The binder, an antibody Fv, covers a face of a DUF3168 domain-containing protein made of β-strands and the loops beside them, where exposed hydrophobic side chains lie among polar and charged ones.

Target sequence: MDVIGLAAEALKPISDEGTIVQQGWYDESLKRLHVTLWKLRDTEDAHSDDECEIEAASIQVNIWSRSDQQTLVKRIKRLMKKNGFLFQEGNDQTETDTGIFINAMRFLILKEAEETEE

Starting binder: VH: EVQLQQSGPELVKPGASVKMSCKASGYTFTRYFMHWVKQKPGQGLEWIGYIFPRDGNTKYNEKFKGKATLTSDKSSSTAYMELSSLTSEDSAVYYCARDPSFDYWGQGTLVTVSA VL: DIVMTQSPATLSVTPGDRVSLSCRASQSVRAAVHWYRQKSHESPRLLIKYAKKLQSGIPSRFSGSGSGSDFTLSINSVEPEDVGVYYCQNVYNSPYTFGSGTKLEIK

Backbone model:
């Protein structure tokens, strides 16, 4: 599962409007509001004995800004939900050591593996 | 080998505070959330909250807001939980556990609140 | 908050029995449920993740099923080492609540 690609697709409406959406973490060189997509690693091993497996991936979506972003937070939540992401939690806006504000949101996506028919 | 090593047992008086630790090894500490879980003697498991060591971001179960404070130190790969204004209801074993699958747990820190 | 309801509270069995432990969520959690066994004086151990994925190192006698709000952990031939308390957990969204547990005993 390409969770970064799926999230970027979900957020295409805001990126089409000029909001920077990119994989990674805070990018100091941009010097403007941007959204980052960060895959949360899961050290999964071996498979279940079931015939139908669940693919699961977690992603953190951060807004990096210098102002309140509640409107963008709500819009990101709606876009992600519309595209099959489950909102797990969001945190109140926080400030980094460098004076940049973060709105962090965590999403989960679950997809069943395709059944083998052939 | 992934390990979560928790600090030793604490015997404390009501009204005091206690700070316990969870030292991680065998993986990249800043890539995983760390959760904390409470278990009172003979009872079930209760989720307290998490911290993401990469940015220090936290989330708390509403029940534990004002009671628990989660922090971490990236340089020592250690997560901390401080419990304040202790009462007998805080006597429990406290576990740290690694997100997202909760595949690794610390051995637990016993806190006993006694006059 | 999502409430996870486990039944039965206690299950007494004979080695070799096939057993099923129930976990019901108060709303749909899709497949976002983990299962744990906690032996006396130990930390919980992950058995099944996301309802049906067997964790590495867990014997194949353990299996999980269910989706939505009803979940089952099965042990197809109970062994004496399986004594302990079994918990399900909501991992759909926070708070990541646990069930009250099912205690498995050997007669």
């Amino acid at each position: 599962m390409d969770v970064i690609g799926l999230a970027a697709e979900a957020l295409k409406p805001i990126s089409d409007e000029g909001t920077i959406v990119q994989q990674g973490w805070y990018d100091e060189s941009l010097k403007r509001l941007h959204v980052t997509l960060w895959k949360l690693r899961d050290t999964e091993d071996a498979h279940s004995d079931d015939e139908c497996e669940i693919e699961a991936a977690s992603i953190q979506v951060n807004i990096w800004s210098r102002s309140d972003q509640q409107t963008l937070v709500k819009r990101i939540k709606r876009l992600m939900k519309k595209n099959g992401f489950l909102f797990q939690e969001g945190n109140d806006q926080t400030e980094t050591d460098t004076g940049i504000f973060i709105n962090a949101m965590r999403f989960l996506i679950l997809k069943e593996a395709e059944e083998t028919e052939e | 080998e992934v390990q979560l090593q928790q600090s030793g047992p604490e015997l404390v008086k009501p009204g005091a505070s206690v700070k316990m630790s969870c030292k991680a090894s065998g993986y990249t500490f800043t890539r995983y959330f760390m959760h904390w879980v409470k278990q009172k003697p003979g009872q079930g498991l209760e989720w307290i909250g998490y911290i993401f060591p990469r940015d220090g971001n936290t989330k708390y179960n509403e029940k534990f807001k004002g009671k628990a404070t989660l922090t971490s130190d990236k340089s020592s790969s250690t997560a901390y939980m401080e419990l304040s204004s202790l009462t007998s209801e805080d006597s429990a074993v406290y576990y740290c556990a690694r997100d997202p699958s909760f595949d690794y747990w610390g051995q637990g820190t016993l806190v006993t609140v006694s006059a | 908050d999502i409430v996870m309801t486990q039944s039965p509270a206690t299950l007494s069995v004979t080695p070799g029995d096939r057993v099923s432990l129930s976990c019901r969520a108060s709303q749909s959690v899709r497949a976002a449920v983990h299962w744990y066994r906690q032996k006396s004086h130990e930390s919980p151990r992950l058995l099944i993740k996301y309802a049906k994925k067997l964790q590495s190192g867990i014997p194949s006698r353990f299996s999980g099923s269910g989706s939505g709000s009803d979940f089952t952990l099965s042990i197809n031939s109970v062994e004496p080492e399986d004594v302990g308390v079994y918990y399900c957990q909501n991992v759909y969204n926070s708070p990541y609540t646990f069930g009250s547990g099912t205690k498995l005993e050997i007669k």

All structures here are computer models, and every effect on binding is predicted from them rather than measured. Numbering is sequential along each chain, not by an antibody scheme. Each design is made from, and compared with, the best so far, called the parent.

In terms of binding the target, heavy-chain F33L + light-chain Y50L presumably makes the binder far inferior to the parent. Heavy-chain Phe33 in CDR-H1 rests on target Leu40 and Arg106, and light-chain Tyr50 in CDR-L2 on target Ala56 and Leu110. With both rings gone, the model cannot place the binder reliably. Leucine may be too small at either site or both.

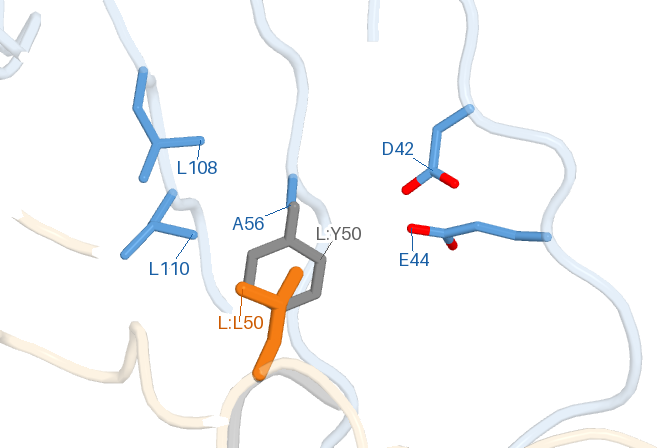
Light-chain Y50L laid onto the parent's pose near target Ala56, Leu108 and Leu110, with the old side chain gray, the new one orange and target residues blue. The close-ups each come from a single predicted structure, whose polar contacts are dashed; the text follows the consensus of the predictions, so the two can differ.

In the presence of heavy-chain F33Y, predicted binding appears enhanced. The ring keeps its contacts with target Leu40 and Arg106, and the added hydroxyl hydrogen-bonds to target Gln60. Heavy-chain Arg31 and light-chain Ser94 also gain backbone hydrogen bonds, to target Arg41 and Glu89 respectively. Tyrosine seems to suit a site that is part greasy and part polar, and this design becomes the parent.

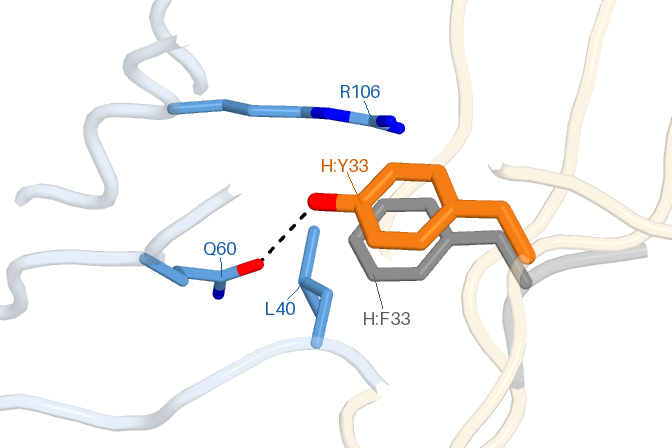
Heavy-chain F33Y with target Leu40, Gln60 and Arg106.

Heavy-chain Y33Q + P100R is a probable large impairment in the model. It removes the ring at position 33 and replaces CDR-H3 Pro100, which lies against target Arg41, with a long cation. No trustworthy pose emerges. Lost packing and charge repulsion are both plausible causes.

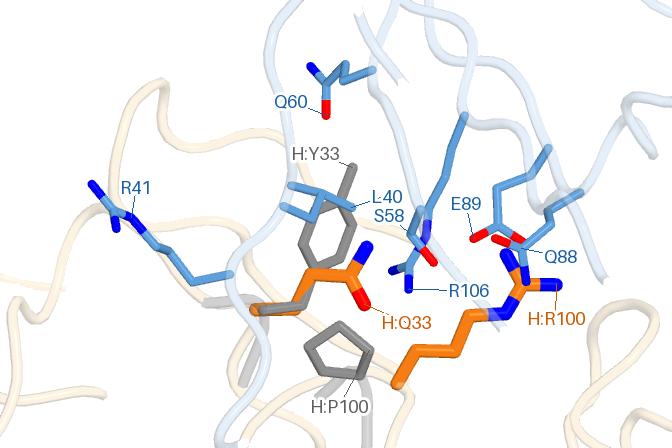
Heavy-chain Y33Q + P100R laid onto the parent's pose, with target Leu40, Arg41, Gln60 and Arg106.

With heavy-chain Y33W + F52Y included, the binder is expected to underperform the parent badly. Trp33 touches target Glu89 and Arg106 but gives up Leu40 and the bond to Gln60. In CDR-H2, Phe52 contacts target Trp25, Trp38, Leu40 and Gln60, whereas Tyr52 retains only Gln60. Enlarging both rings together may pull them off this hydrophobic patch.

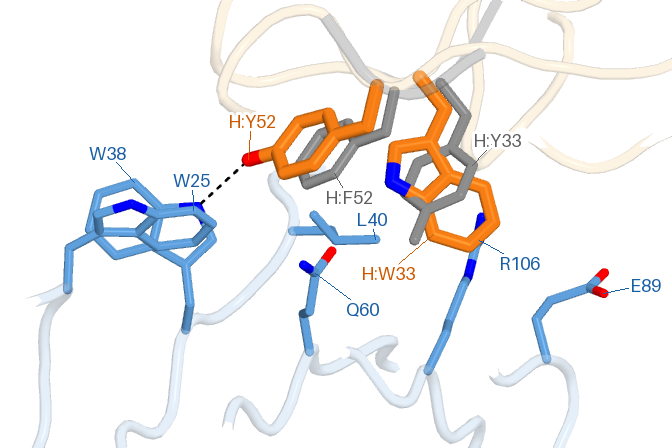
Heavy-chain Y33W + F52Y with target Trp25, Trp38, Leu40, Gln60, Glu89 and Arg106.

Light-chain V91K + Y96L presumably leaves the binder inferior to the parent in modelled binding. In CDR-L3, position 91 bonds to target Gln88 through its backbone, which lysine preserves. Tyr96 both hydrogen-bonds to and leans on target Glu89, while Leu96 makes no lasting contact. That loss is the visible suspect, though the lysine may contribute.

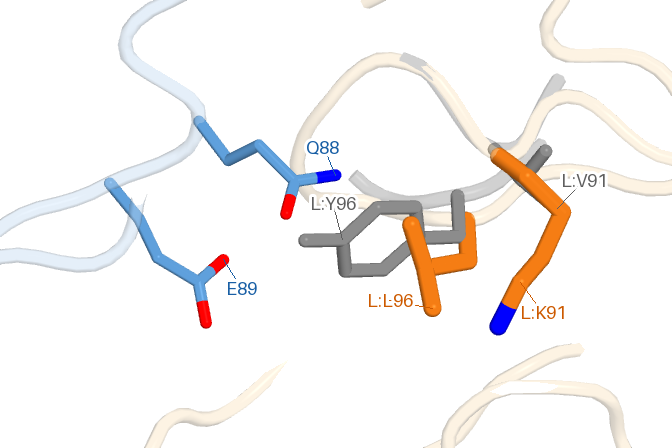
Light-chain V91K + Y96L with target Gln88 and Glu89.

With heavy-chain Y33W + light-chain V91I, predicted binding appears essentially unaffected. The binder shifts, and heavy-chain Trp33 trades target Leu40 for Glu89, this time keeping the bond to Gln60 as well as the contact with Arg106. Heavy-chain Tyr32 takes over Leu40, and light-chain Ile91 keeps the backbone bond to target Gln88. Tryptophan can evidently fit at position 33, depending on its neighbours.

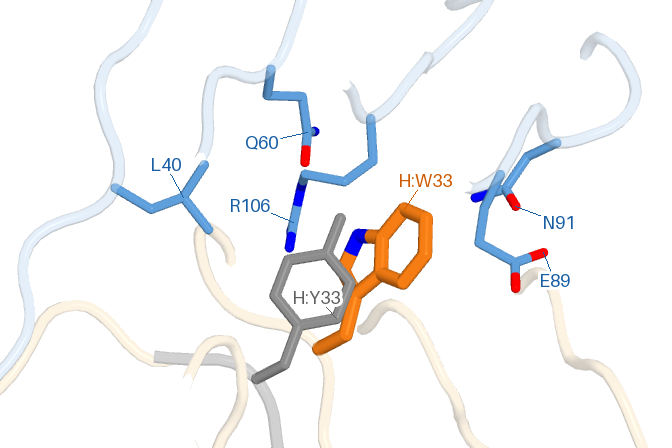
Heavy-chain Y33W with target Leu40, Gln60, Glu89 and Arg106.

For heavy-chain F52R + N57F, the prediction is a severe impairment. Arg52 touches target Trp25 and bonds to Gln60, but loses the ring's contacts with Trp38 and Leu40. Phe57, also in CDR-H2, leaves target Asn91 for Gln93 and Ile102, and heavy-chain Tyr50 loses its bond to Asn91. A charge may be a poor substitute for the ring at 52, although neither mutation is tested alone.

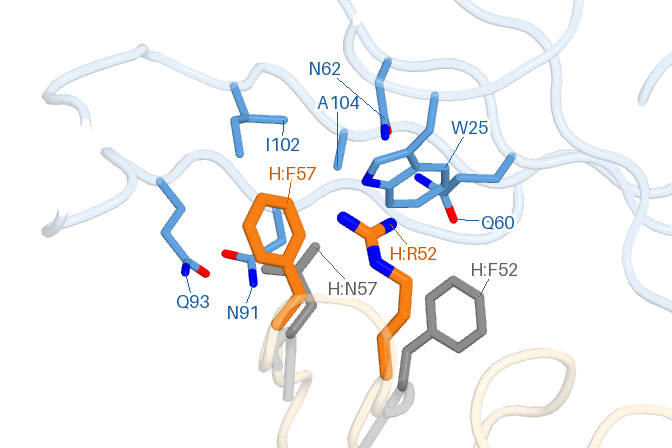
Heavy-chain F52R + N57F with target Trp25, Gln60, Asn91, Gln93 and Ile102.

As long as heavy-chain D55T + D99E is included, the binder is expected to track the parent closely. Thr55 in CDR-H2 stays on target Trp25 and exchanges the aspartate's bond to Gln60 for a backbone bond to Gln93. Glu99 in CDR-H3 keeps the salt bridge to target Arg106, suggesting that either acid can reach it.

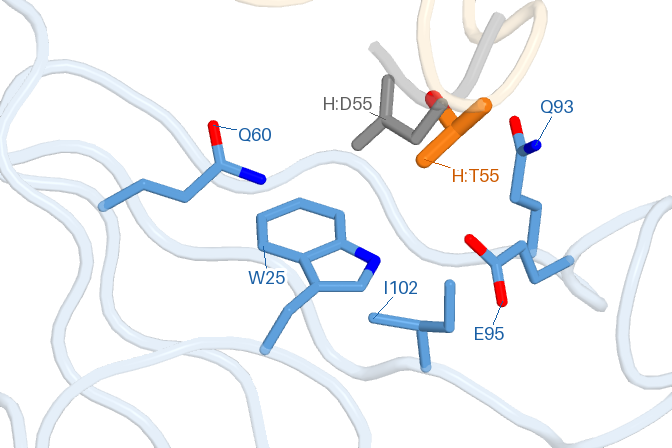
Heavy-chain D55T with target Trp25, Gln60 and Gln93.

Heavy-chain D55N presumably puts the binder on par with the parent in computed affinity. The pose shifts, and the residue leaves target Trp25 and Gln60 to hydrogen-bond with Asn91 and, through its backbone, Gln93. One set of polar partners replaces another, so the negative charge looks dispensable.

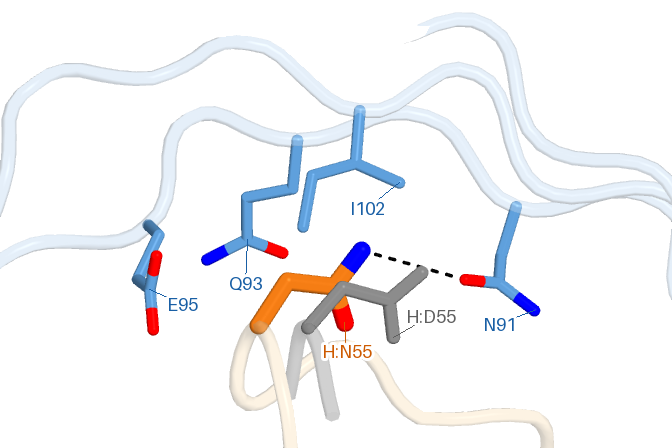
Heavy-chain D55N with target Asn91 and Gln93, the old binder laid onto the new pose.

In the presence of heavy-chain D55V + light-chain V91L, modelled binding appears greatly diminished. Heavy-chain Val55 touches target Gln93 and Ile102 but forms no hydrogen bond, unlike aspartate, threonine or asparagine. Light-chain Leu91 retains the backbone bond to target Gln88. Position 55 may need a polar residue, but a cost from the leucine cannot be excluded.

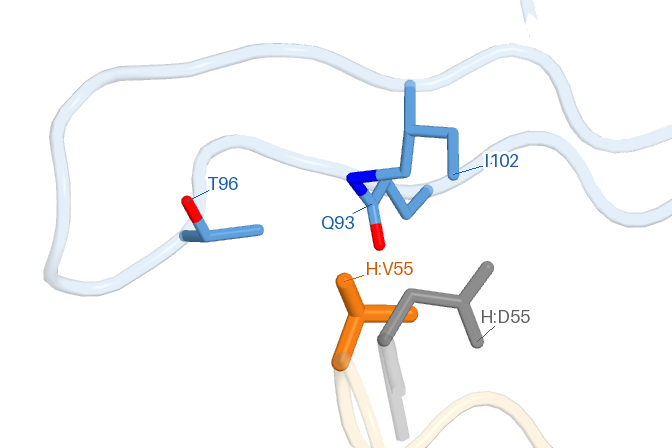
Heavy-chain D55V with target Gln93, Thr96 and Ile102, the old binder laid onto the new pose.

Heavy-chain F52L is a probable impairment to predicted binding. Leucine keeps target Trp38 but loses Trp25, Leu40 and Gln60, and the salt bridge from light-chain Lys49 to target Asp42 also disappears. Hydrophobicity alone seems insufficient here, where a broad ring can span several target side chains.

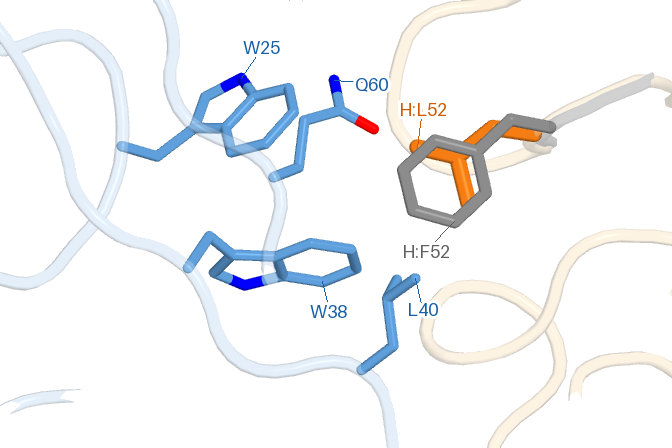
Heavy-chain F52L with target Trp25, Trp38, Leu40 and Gln60.

Carrying heavy-chain F52Y + R54L, the binder is expected to outbind the parent. The pose shifts, and Tyr52 settles on target Gln60 and Ala104. Arg54 in CDR-H2 lies on target Trp25 and Trp38, whereas Leu54 nestles among Trp25, Trp64 and Ile102, a cluster well suited to a nonpolar side chain. Heavy-chain Tyr32 picks up target Trp38 and Leu40, covering what position 52 vacates. Both mutations are carried forward in the new parent.

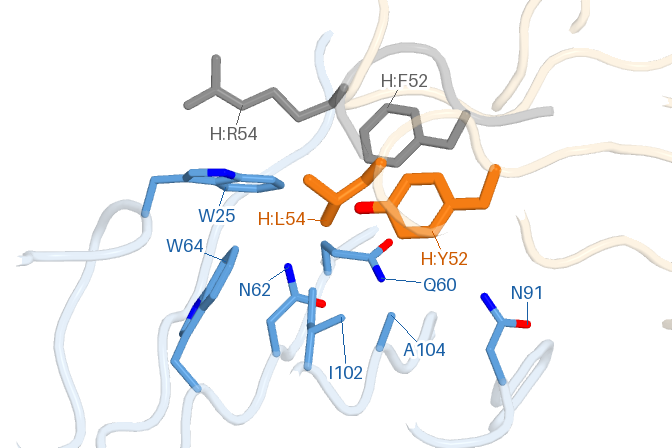
Heavy-chain F52Y + R54L with target Trp25, Gln60, Trp64, Ile102 and Ala104.

Heavy-chain Y33F + L54H presumably makes the binder much inferior to the parent in predicted binding. Phe33 touches target Glu89 and Arg106, just as Tyr33 does in this pose. His54 stays on target Trp25 and Trp64 and adds a bond to Trp25, but swaps Ile102 for Thr96, while heavy-chain Asp55 loses its bond to target Asn91. A polar ring may fit the cluster poorly, though the missing hydroxyl could also matter.

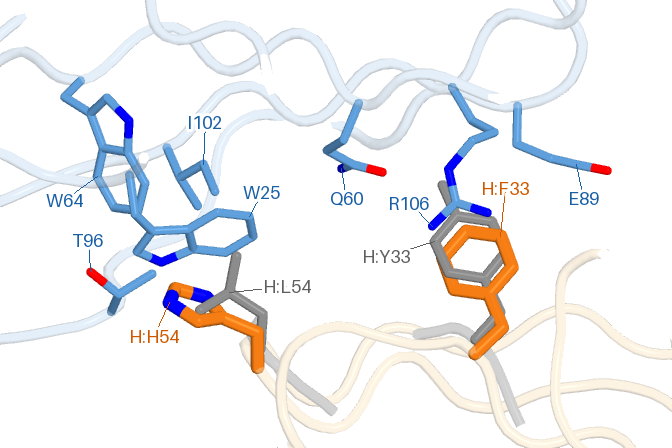
Heavy-chain Y33F + L54H with target Trp25, Trp64, Glu89, Thr96, Ile102 and Arg106.

With heavy-chain R31S + light-chain A31G, predicted binding appears diminished. Heavy-chain Arg31 in CDR-H1 lies along target Trp25 and Trp38, while serine contacts target Arg41 instead, and heavy-chain Tyr32 loses Trp38. Light-chain position 31 in CDR-L1 only grazes the target either way, but its neighbour Arg30 loses a bond to the backbone of target Leu110. Uncovering the tryptophans is a plausible cost.

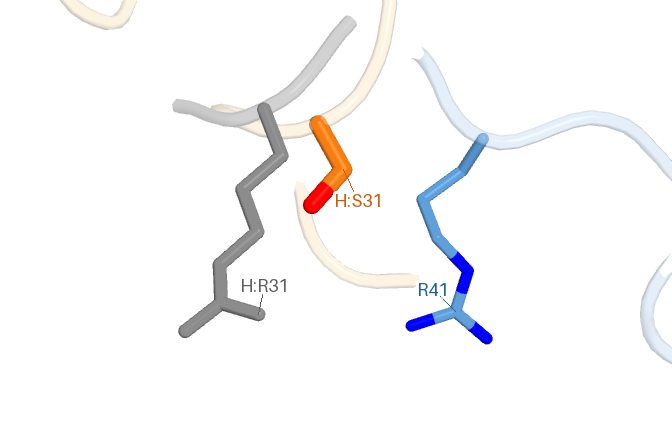
Heavy-chain R31S with target Arg41, the old binder laid onto the new pose.

Heavy-chain D55N on the current parent is a probable wash in the model. Asp55 bonds to target Asn91 and touches Thr94, while Asn55 bonds to the Asn91 backbone and touches Gln93. Again the amide seems to serve as well as the acid, and the parent keeps aspartate.

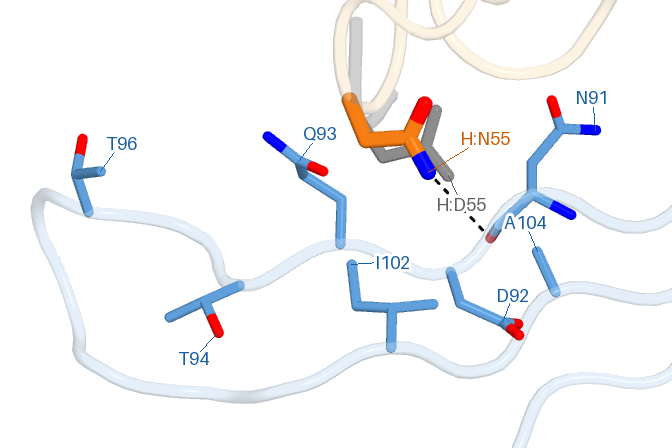
Heavy-chain D55N with target Asn91, Gln93 and Thr94.

As long as light-chain Y92D + S94E is included, the binder is predicted to fall far short of the parent. In CDR-L3, Tyr92 covers target Leu86 and makes a backbone bond to Gln88, while Ser94 bonds to target Glu89. With the two acids, the model finds no dependable binding mode. Repulsion from Glu89 and the loss of the ring could each be responsible.

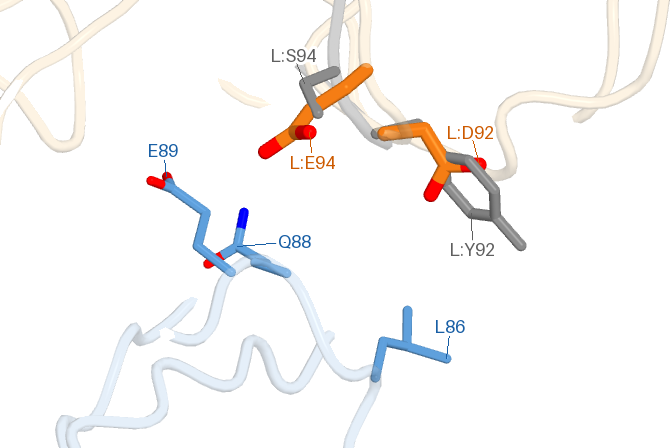
Light-chain Y92D + S94E with target Leu86, Gln88 and Glu89.

Heavy-chain L54R + D55N presumably leaves the binder inferior to the parent in computed affinity. Arg54 touches the same target residues as leucine, Trp25, Trp64 and Ile102, while Asn55 only brushes the surface. Since D55N alone makes little difference, the arginine is the likely cause, perhaps because it brings a charge into a nonpolar cluster.

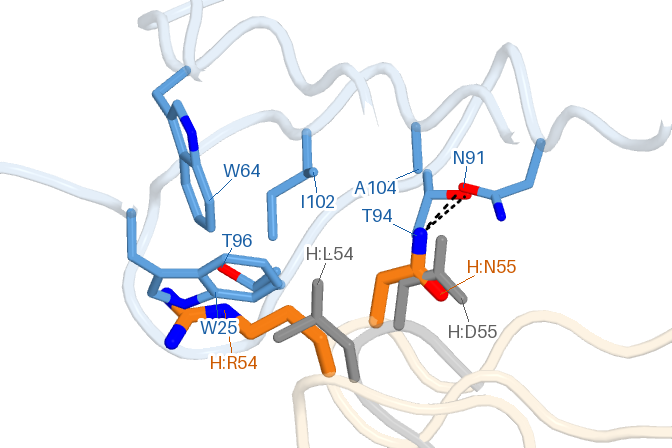
Heavy-chain L54R + D55N with target Trp25, Trp64, Asn91, Thr94 and Ile102.

In the presence of light-chain Y92F, predicted binding appears unaffected. Phenylalanine keeps both the contact with target Leu86 and the backbone bond to Gln88, so the hydroxyl seems to add little. The parent is unchanged.

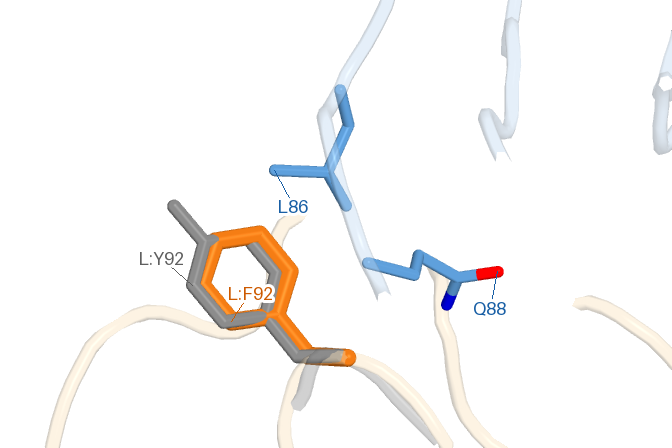
Light-chain Y92F with target Leu86 and Gln88.

The best design overall carries heavy-chain F33Y + F52Y + R54L. It is predicted to bind far better than the starting binder, with a confidently modelled interface.

Its sequence: VH: EVQLQQSGPELVKPGASVKMSCKASGYTFTRYYMHWVKQKPGQGLEWIGYIYPLDGNTKYNEKFKGKATLTSDKSSSTAYMELSSLTSEDSAVYYCARDPSFDYWGQGTLVTVSA VL: DIVMTQSPATLSVTPGDRVSLSCRASQSVRAAVHWYRQKSHESPRLLIKYAKKLQSGIPSRFSGSGSGSDFTLSINSVEPEDVGVYYCQNVYNSPYTFGSGTKLEIK

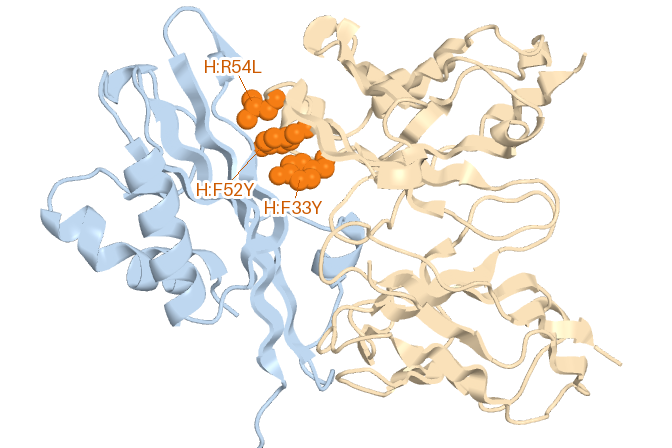
The whole final complex, with the target pale blue, the binder pale orange and the side chains that differ from the start as orange spheres.

Against this target, the predictions favor a heavy chain that covers the exposed hydrophobic residues. That means leucine at 54, rather than arginine, against target Trp25, Trp64 and Ile102, paired with tyrosine at 52 over target Gln60 and Ala104. It also means an aromatic residue at 33, preferably tyrosine, beside target Arg106, with heavy-chain Arg31 and Tyr32 covering target Trp38 and Leu40. Heavy-chain 55 accepts several small polar residues, and heavy-chain 99 holds its salt bridge to target Arg106 with either acid.

On the light chain, the predictions favor keeping Tyr50 over target Ala56, Leu108 and Leu110, a ring at 92 on target Leu86, and hydrogen-bond donors at 94 and 96 for target Glu89. They argue against leucine at heavy-chain 52. On evidence from paired mutations only, they also discourage non-aromatic residues at heavy-chain 33, arginine at heavy-chain 52 or 100, histidine at heavy-chain 54, valine at heavy-chain 55, and acids in CDR-L3 near target Glu89.